The target was a protein from Holdemanella biformis, annotated as an Rpn family recombination-promoting nuclease or putative transposase, and possibly just one domain of it. The site spanned several strands and a neighbouring helix, a largely hydrophobic surface with some charged residues.

Target sequence: MKNPRLDLLVEFDDCTTVDLEMQLRQTKDNLPIRFSYYLARLHGSQQLEGKYYGELKETIVLVFFNVNLIDNDRMCNTFTLRNEDGLSFVKETEDRMKICTIEMAKLDVEKSLEEMNEQEKMIYYFLNCHKGVDD

Starting nanobody: EVQLVESGGGLVQPGGSLRLSCTTSTSSSIFLLMGWYRQAPGKQRELVASISIVGNTKYADSMKGRFTISRDNARNTVFLEMNNLTTEDTAVYYCNALELRIRSGFDPYWGQGTQVTVSS

The predicted pose of the binder on its target:
């Protein structure tokens, strides 16, 4: 059985668990399948101790990519269980299981810092914190 | 909605040390980047240090070696440890954070600032 190796697991005070994954290198793995497996393992590993399923804590797999995977113009995408018409199976306010992707290659790096708004500047600084990091 | 509150500022002698803290009003938010800026009287606000959610740091060149940024992801709290302070470090220090809102993108937030005064 393959055990997941997580980049960073963060537990917030409200007990939300976030698995942060920095996927900066090319790989032959099917990354959507791998991170779907991580989400299922992390979420399904919670101990309920006879409590109700509504008490499950939120689990998020947040993945940063250097490549474009989603065929749209959005840098940030959120994936939840939906039917073929896109209707959510679980209400958004009750959904405890998500994959979020950030496709860093979609950031427009042609702007100068003077042309960037504050949001763009902070994203740029975040990416600069990760320059040269290979894992 | 999200509020950032700085603490730990004050008056200190040259050569002294201070530790700034910044708490957030929410523990459920994802802050990709947290950091510290400062603004001295008559000057523009400048970056002091930043730290990503995975712990990677960046420092302004003039602060390197004297200041240390760290964060507690579980509490959404960021710290700035300042050592060997000089009068040129006198400024209002601002906490800053970049929130990822999963369905709507990235939002920056600023604290109200805490005064640091270095004088003999």
């Amino acid at each position: 059985m393959k055990n997941p190796r997580l980049d960073l697991l963060v537990e917030f005070d409200d007990c939300t668990t976030v698995d942060l994954e920095m996927q900066l290198r090319q790989t032959k793995d099917n990354l959507p399948i791998r991170f779907s497996y991580y989400l299922a393992r992390l979420h399904g590993s919670q101990q309920l101790e006879g409590k109700y399923y509504g008490e499950l804590k939120e689990t998020i797999v947040l993945v940063f990519f250097n490549v474009n995977l989603i065929d749209n113009d959005r840098m940030c995408n959120t994936f939840t269980l939906r039917n073929e018409d896109g209707l959510s199976f679980v209400k958004e306010t009750e959904d405890r299981m998500k994959i979020c992707t950030i496709e860093m290659a979609k950031l427009d790096v042609e702007k100068s810092l003077e042309e960037m708004n504050e949001q763009e500047k902070m994203i740029y600084y975040f990416l600069n914190c990760h320059k040269g990091v290979d894992d | 909605e999200v509020q950032l509150v700085e603490s730990g500022g004050g008056l200190v002698q040259p050569g002294g040390s201070l530790r700034l803290s910044c708490t957030t009003s929410t523990s459920s938010s994802i802050f990709l980047l947290m950091g510290w800026y400062r603004q001295a009287p008559g000057k523009q606000r400048e970056l002091v240090a930043s730290i990503s959610i995975v712990g990677n740091t960046k420092y302004a060149d003039s602060m390197k070696g004297r200041f240390t940024i760290s964060r507690d992801n579980a509490r959404n709290t960021v710290f700035l440890e300042m050592n060997n302070l000089t009068t040129e470090d006198t400024a209002v220090y601002y906490c800053n954070a970049l929130e990822l809102r999963i369905r709507s993108g990235f939002d920056p937030y600023w604290g109200q600032g805490t005064q640091v005064t270095v004088s003999s």

Residues are numbered sequentially along each chain, not by an antibody scheme. All structures and binding effects came from a prediction model, with nothing measured at the bench. Each round made substitutions in the best nanobody so far, called the template.

## Round 1: Positions 104 and 108

With S104→G and P108→N in CDR3, predicted affinity fell. P108 had rested against target E118 and Q119, while S104 had no steady partner. The variant could not be placed reliably. Both substitutions add backbone freedom, which may have loosened the loop.

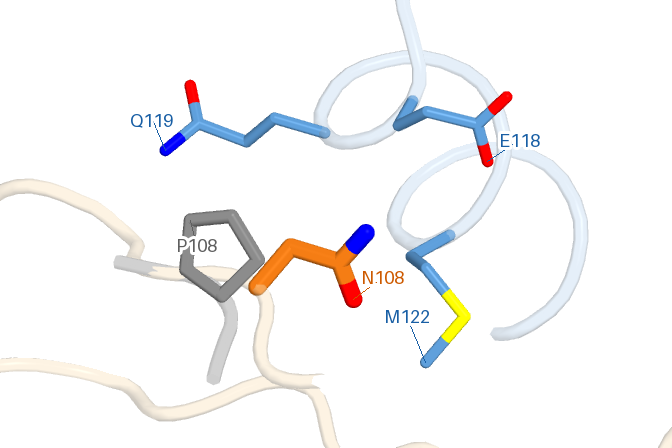
P108→N near target E118, Q119 and M122, with the old side chain gray, the new one orange and target residues blue. Here and below, any dashes link polar atoms that lie close in one sampled model; some don't hold up in repeat predictions, and the text doesn't count them.

## Round 2: Positions 98 and 106

Predicted affinity fell sharply with L98→I and F106→Y in CDR3. L98 had touched target M122 and I123, and F106 had nestled among target M75, C76, I102, Q119 and I123. A hydroxyl may be unwelcome in such oily surroundings, but the new binding geometry was uncertain.

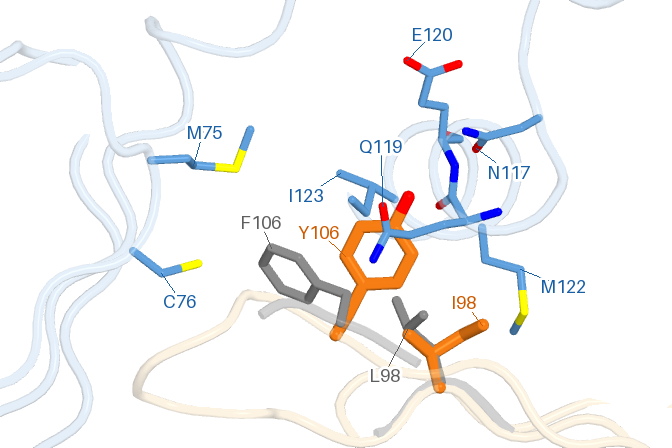
F106→Y and L98→I, overlaid on the template's pose near target M75, Q119, M122 and I123.

## Round 3: Positions 29 and 33

S29→I and L33→I in CDR1 left predicted affinity much lower. S29 had only grazed target F12, whereas L33 had leaned on target Y125 and F126. No dependable complex emerged. Isoleucine branches closer to the backbone than leucine and perhaps fitted those rings poorly.

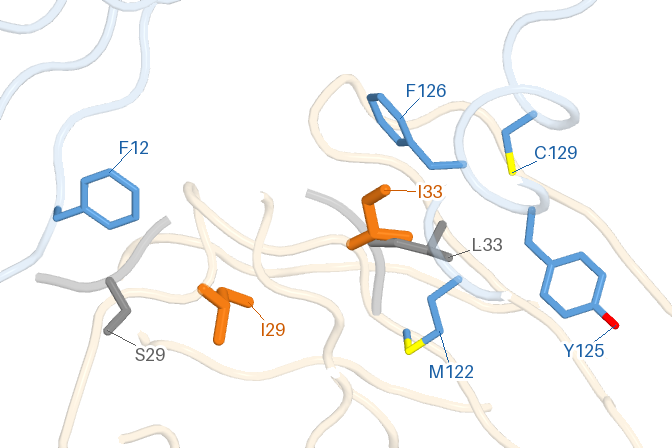
L33→I and S29→I, overlaid on the template's pose near target F12, Y125 and F126.

## Round 4: Exchanging two side chains

When L98→F was paired with F106→L, predicted affinity decreased steeply. Both original CDR3 residues had met target I123 on the helix. The exchange preserved overall hydrophobicity yet gave no convincing placement, suggesting that it mattered where the bulk sat.

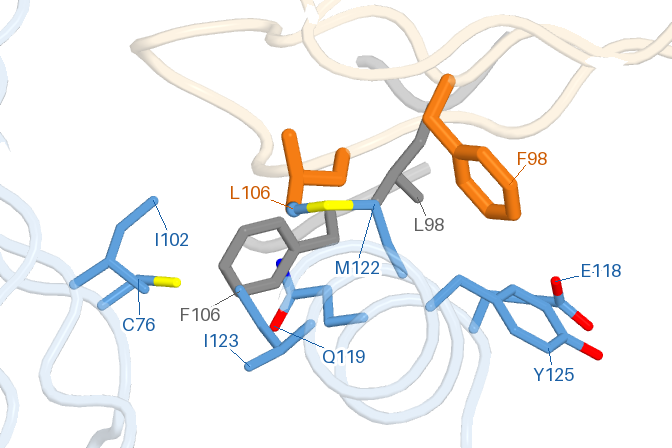
F106→L and L98→F near target C76, I102, M122 and I123.

## Round 5: Positions 28 and 106

Predicted affinity was lower after S28→H in CDR1 and F106→T in CDR3. S28 had merely brushed target D14. Small, polar threonine probably could not replace phenylalanine against target M75, I102 and I123, although the modelled arrangement was too uncertain to tell.

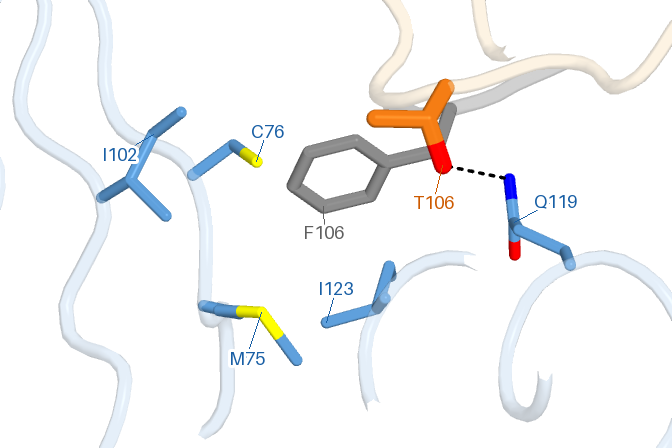
F106→T among target M75, C76, I102, Q119 and I123.

## Round 6: Positions 54 and 100

With V54→Y in CDR2 and L100→F in CDR3, predicted affinity rose. Y54 kept valine's contacts with target L8 and H130, reached target L20 and M22, and hydrogen-bonded to the L20 backbone. F100 lay against target L62 and I102, as leucine had.

The larger rings plausibly covered these nonpolar patches more fully, though neither could be credited alone. Both entered the template.

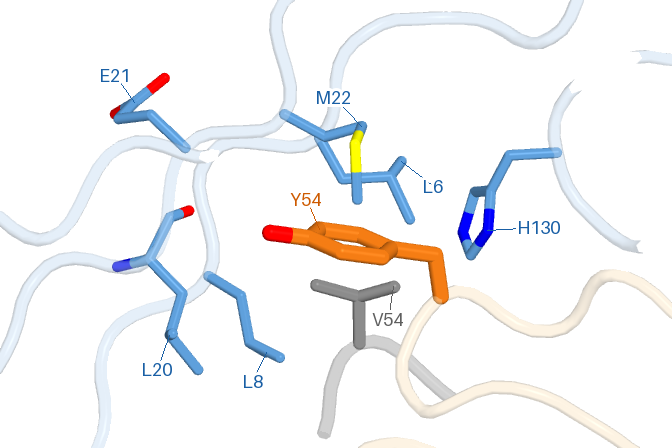
V54→Y beside target L8, L20, M22 and H130.

## Round 7: Positions 28 and 100

S28→N and F100→S brought a large decrease in predicted affinity. In the template, S28 touched target F12, and F100 covered target L62 and I102. Serine would likely leave those hydrophobic strand residues bare, but the model offered no trustworthy complex to inspect.

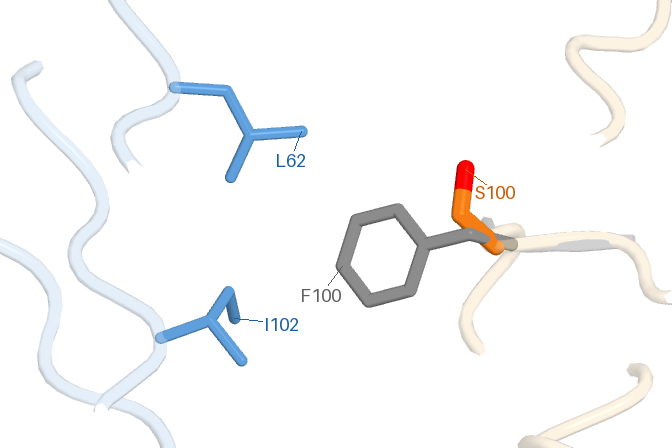
F100→S, overlaid on the template's pose near target L62 and I102.

## Round 8: Revisiting 98 and 106

Predicted affinity was essentially unchanged by L98→I and F106→W, so neither was kept. I98 held target M122 but lost I123. W106 traded target M75 and I102 for F64, M122 and F126, retaining the backbone hydrogen bond to target Q119.

Gains and losses may have cancelled. Tolerance of I98 here cast suspicion on Y106 in round 2, though the templates differed.

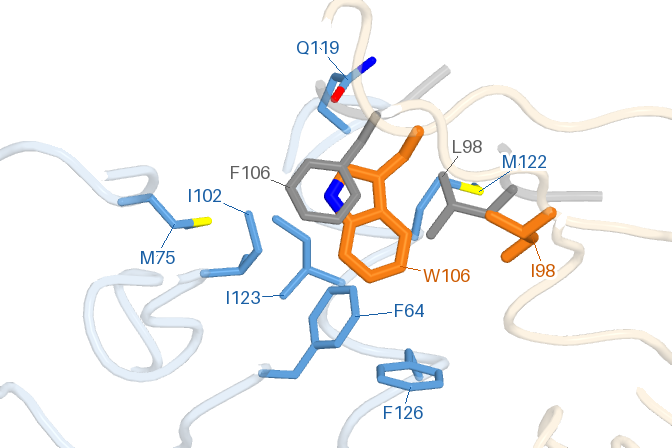
F106→W and L98→I near target F64, Q119, M122, I123 and F126.

## Round 9: Aspartates in CDR1

After I30→D and L33→D, predicted affinity was far lower. I30 had contacted target F12, V18 and L20, and L33 had met target Y125 and F126. The nanobody's position became unclear. Burying carboxylates against nonpolar groups is costly, which offered a likely explanation.

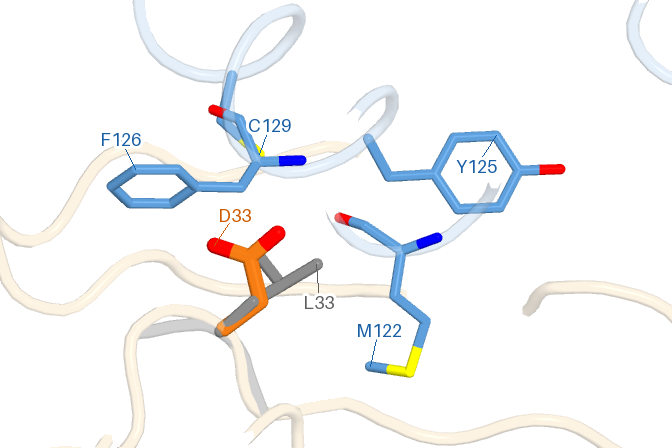
L33→D, overlaid on the template's pose near target M122, Y125 and F126.

## Round 10: Revisiting 54 and 100

Y54→N with F100→L made predicted affinity fall sharply. N54 hydrogen-bonded to target D7 and still touched M22, but gave up target L8, L20 and H130. L100 kept target L62 and lost target I102. The new polar contact apparently could not repay the lost packing and backbone hydrogen bond.

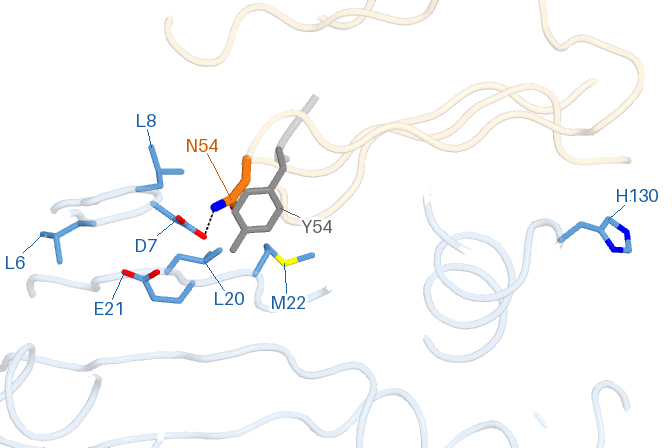
Y54→N near target D7, L8, L20, M22 and H130.

## Round 11: Positions 32 and 58

Predicted affinity decreased with L32→F in CDR1 and K58→Y in CDR2. F32 added target L20 and L62 to its partners F64 and F126, and Y58 settled against target C129. Elsewhere, hydrogen bonds vanished from Y54 to target L20 and from N56 to target H130. The extra bulk may have nudged CDR2 out of place.

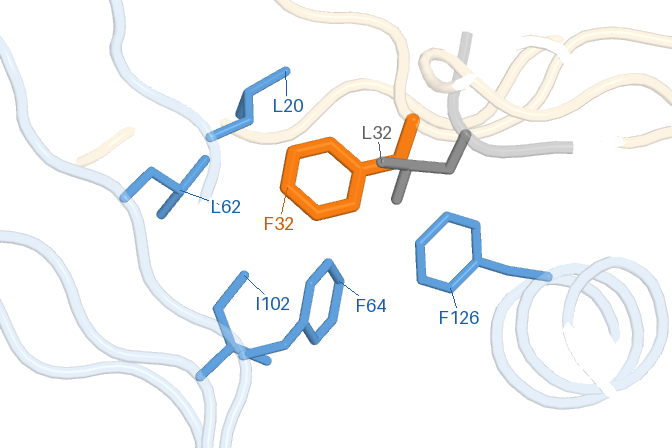
L32→F among target L20, L62, F64 and F126.

## Round 12: Positions 28 and 108

S28→P and P108→V increased predicted affinity, and both joined the template. Position 28 shifted from target F12 to D14. V108 exchanged target E118 for M122 while keeping Q119, and L33 also gained target M122.

Better hydrophobic cover of the helix, or a stiffer CDR1, may have outweighed the loss of F106's backbone hydrogen bond to target Q119.

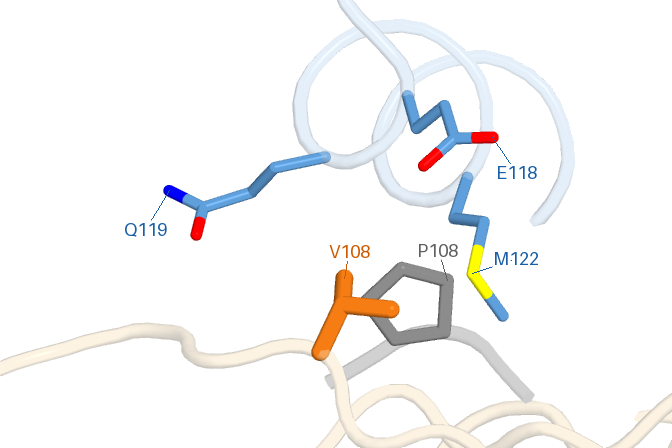
P108→V beside target E118, Q119 and M122.

## Round 13: Positions 33 and 106

With L33→R and F106→I, predicted affinity fell a long way. L33 had sat against target M122, and F106 against target M75, I102, Q119 and I123. Adding a charge and removing a ring may have disturbed both patches, but no reliable binding mode was found.

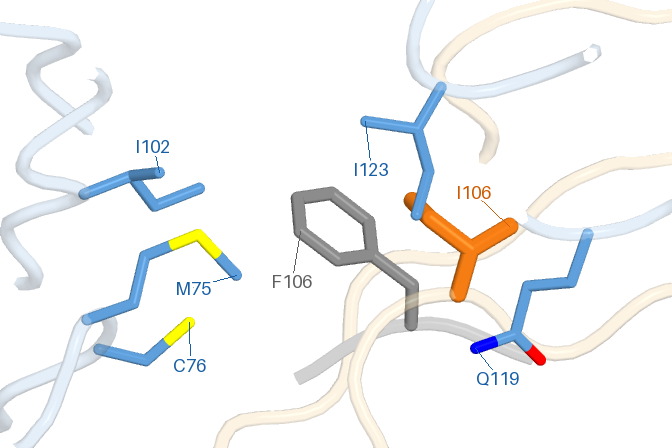
F106→I, overlaid on the template's pose near target M75, I102 and I123.

## Round 14: Positions 29 and 106

Predicted affinity held about level with S29→L and F106→L, and the template stayed. Position 29 still only skimmed target F12. L106 touched target C76, I102 and I123 and made a backbone hydrogen bond to target Q119. Leucine seemed an adequate stand-in here, hinting that F98 contributed to the fall in round 4.

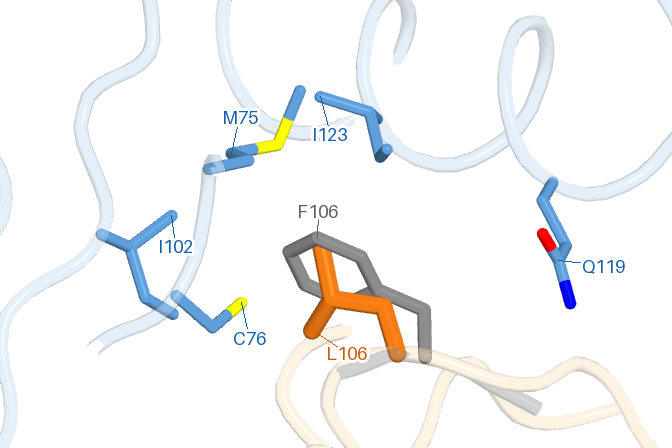
F106→L among target C76, I102, Q119 and I123.

## Round 15: Positions 27 and 56

After S27→K in CDR1 and N56→I in CDR2, predicted affinity was higher, and both were carried forward. N56 had touched target C129, and I56 reached target H130 as well. S27 had scarcely met target D14, and K27 had no lasting contact.

Nonpolar packing at 56 was a plausible cause, though lysine might also have been attracted to the target's acidic D13–D14 loop.

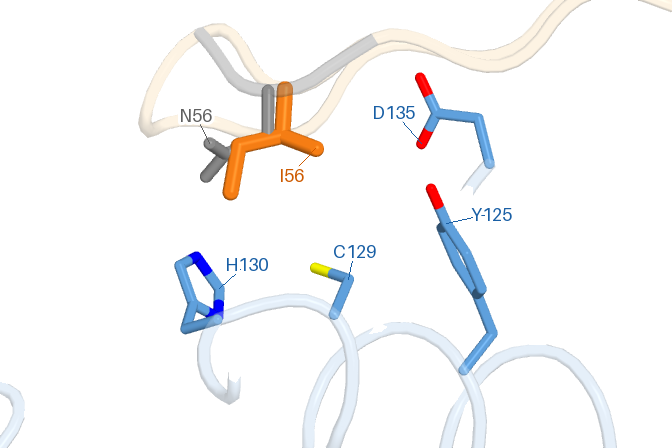
N56→I near target Y125, C129, H130 and D135.

## Round 16: Phenylalanine at 54, leucine at 100

Y54→F and F100→L lowered predicted affinity. F54 contacted target L8, L20, M22 and F126, but tyrosine's hydrogen bond to the L20 backbone was gone. L100 retained target L62 and I102 while losing C76 and C100, which F100 reached in this template. The missing hydroxyl, the smaller side chain at 100, or both could have been responsible.

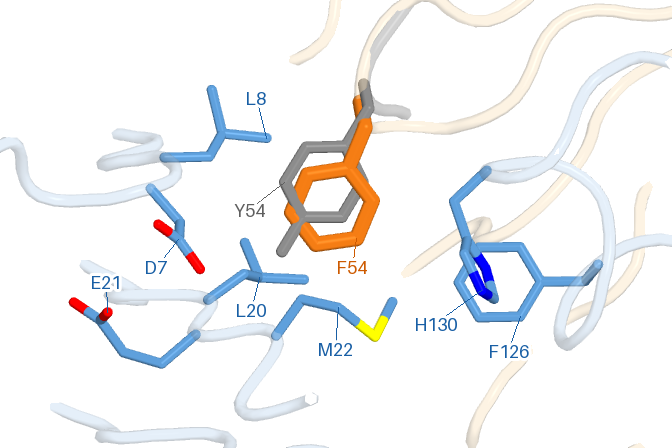
Y54→F near target L8, L20, M22 and F126.

## Round 17: Arginines at 33 and 54

Predicted affinity fell with L33→R and Y54→R. R33 lay along target Y125 and F126 but lost M122. R54 formed a salt bridge with target D7 and a hydrogen bond to target H130, giving up target L8 and the L20 backbone bond. The new polar contacts probably did not cover the cost of bringing charges onto hydrophobic surface.

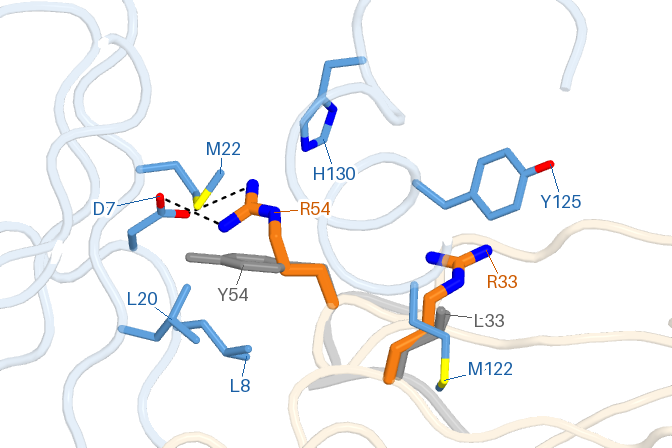
Y54→R and L33→R near target D7, L20, M122, Y125 and H130.

## The resulting nanobody

The best design came from round 15 and carried S27→K, S28→P, V54→Y, N56→I, L100→F and P108→V. Its predicted affinity was much higher than the starting nanobody's, with moderate confidence in the modelled interface.

Final sequence: EVQLVESGGGLVQPGGSLRLSCTTSTKPSIFLLMGWYRQAPGKQRELVASISIYGITKYADSMKGRFTISRDNARNTVFLEMNNLTTEDTAVYYCNALEFRIRSGFDVYWGQGTQVTVSS

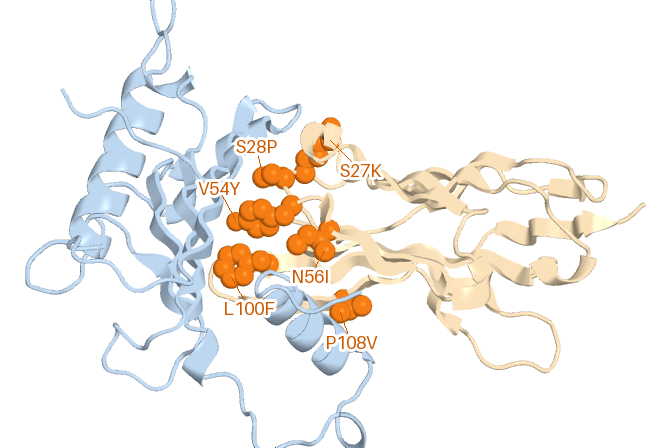
The whole final complex, with the target pale blue, the nanobody pale orange and the substituted side chains as orange spheres.

## What this target wanted

The predictions favored well-fitted hydrophobic side chains across all three loops, although paired substitutions left individual preferences as inferences. Facing the target's strands, they favored tyrosine at binder position 54, combining packing with a backbone hydrogen bond, and phenylalanine at 100, supported by binder I30, I53 and I102. Along the helix and the loop after it, they favored aliphatic residues: binder L32, L33, I56, L98 and V108. Position 106 suited phenylalanine, with leucine or tryptophan tolerated in some pairings. Binder R45 and R103 added salt bridges to target E118 and E92 respectively, though neither was varied.

The predictions disfavored designs with charges at binder positions 30, 33 or 54, small polar residues at 54, 100 or 106, or added rings at 32, 58 or 98. Even modest changes such as L33→I and F106→Y appeared in designs with far lower predicted affinity, so shape seemed to matter alongside hydrophobicity.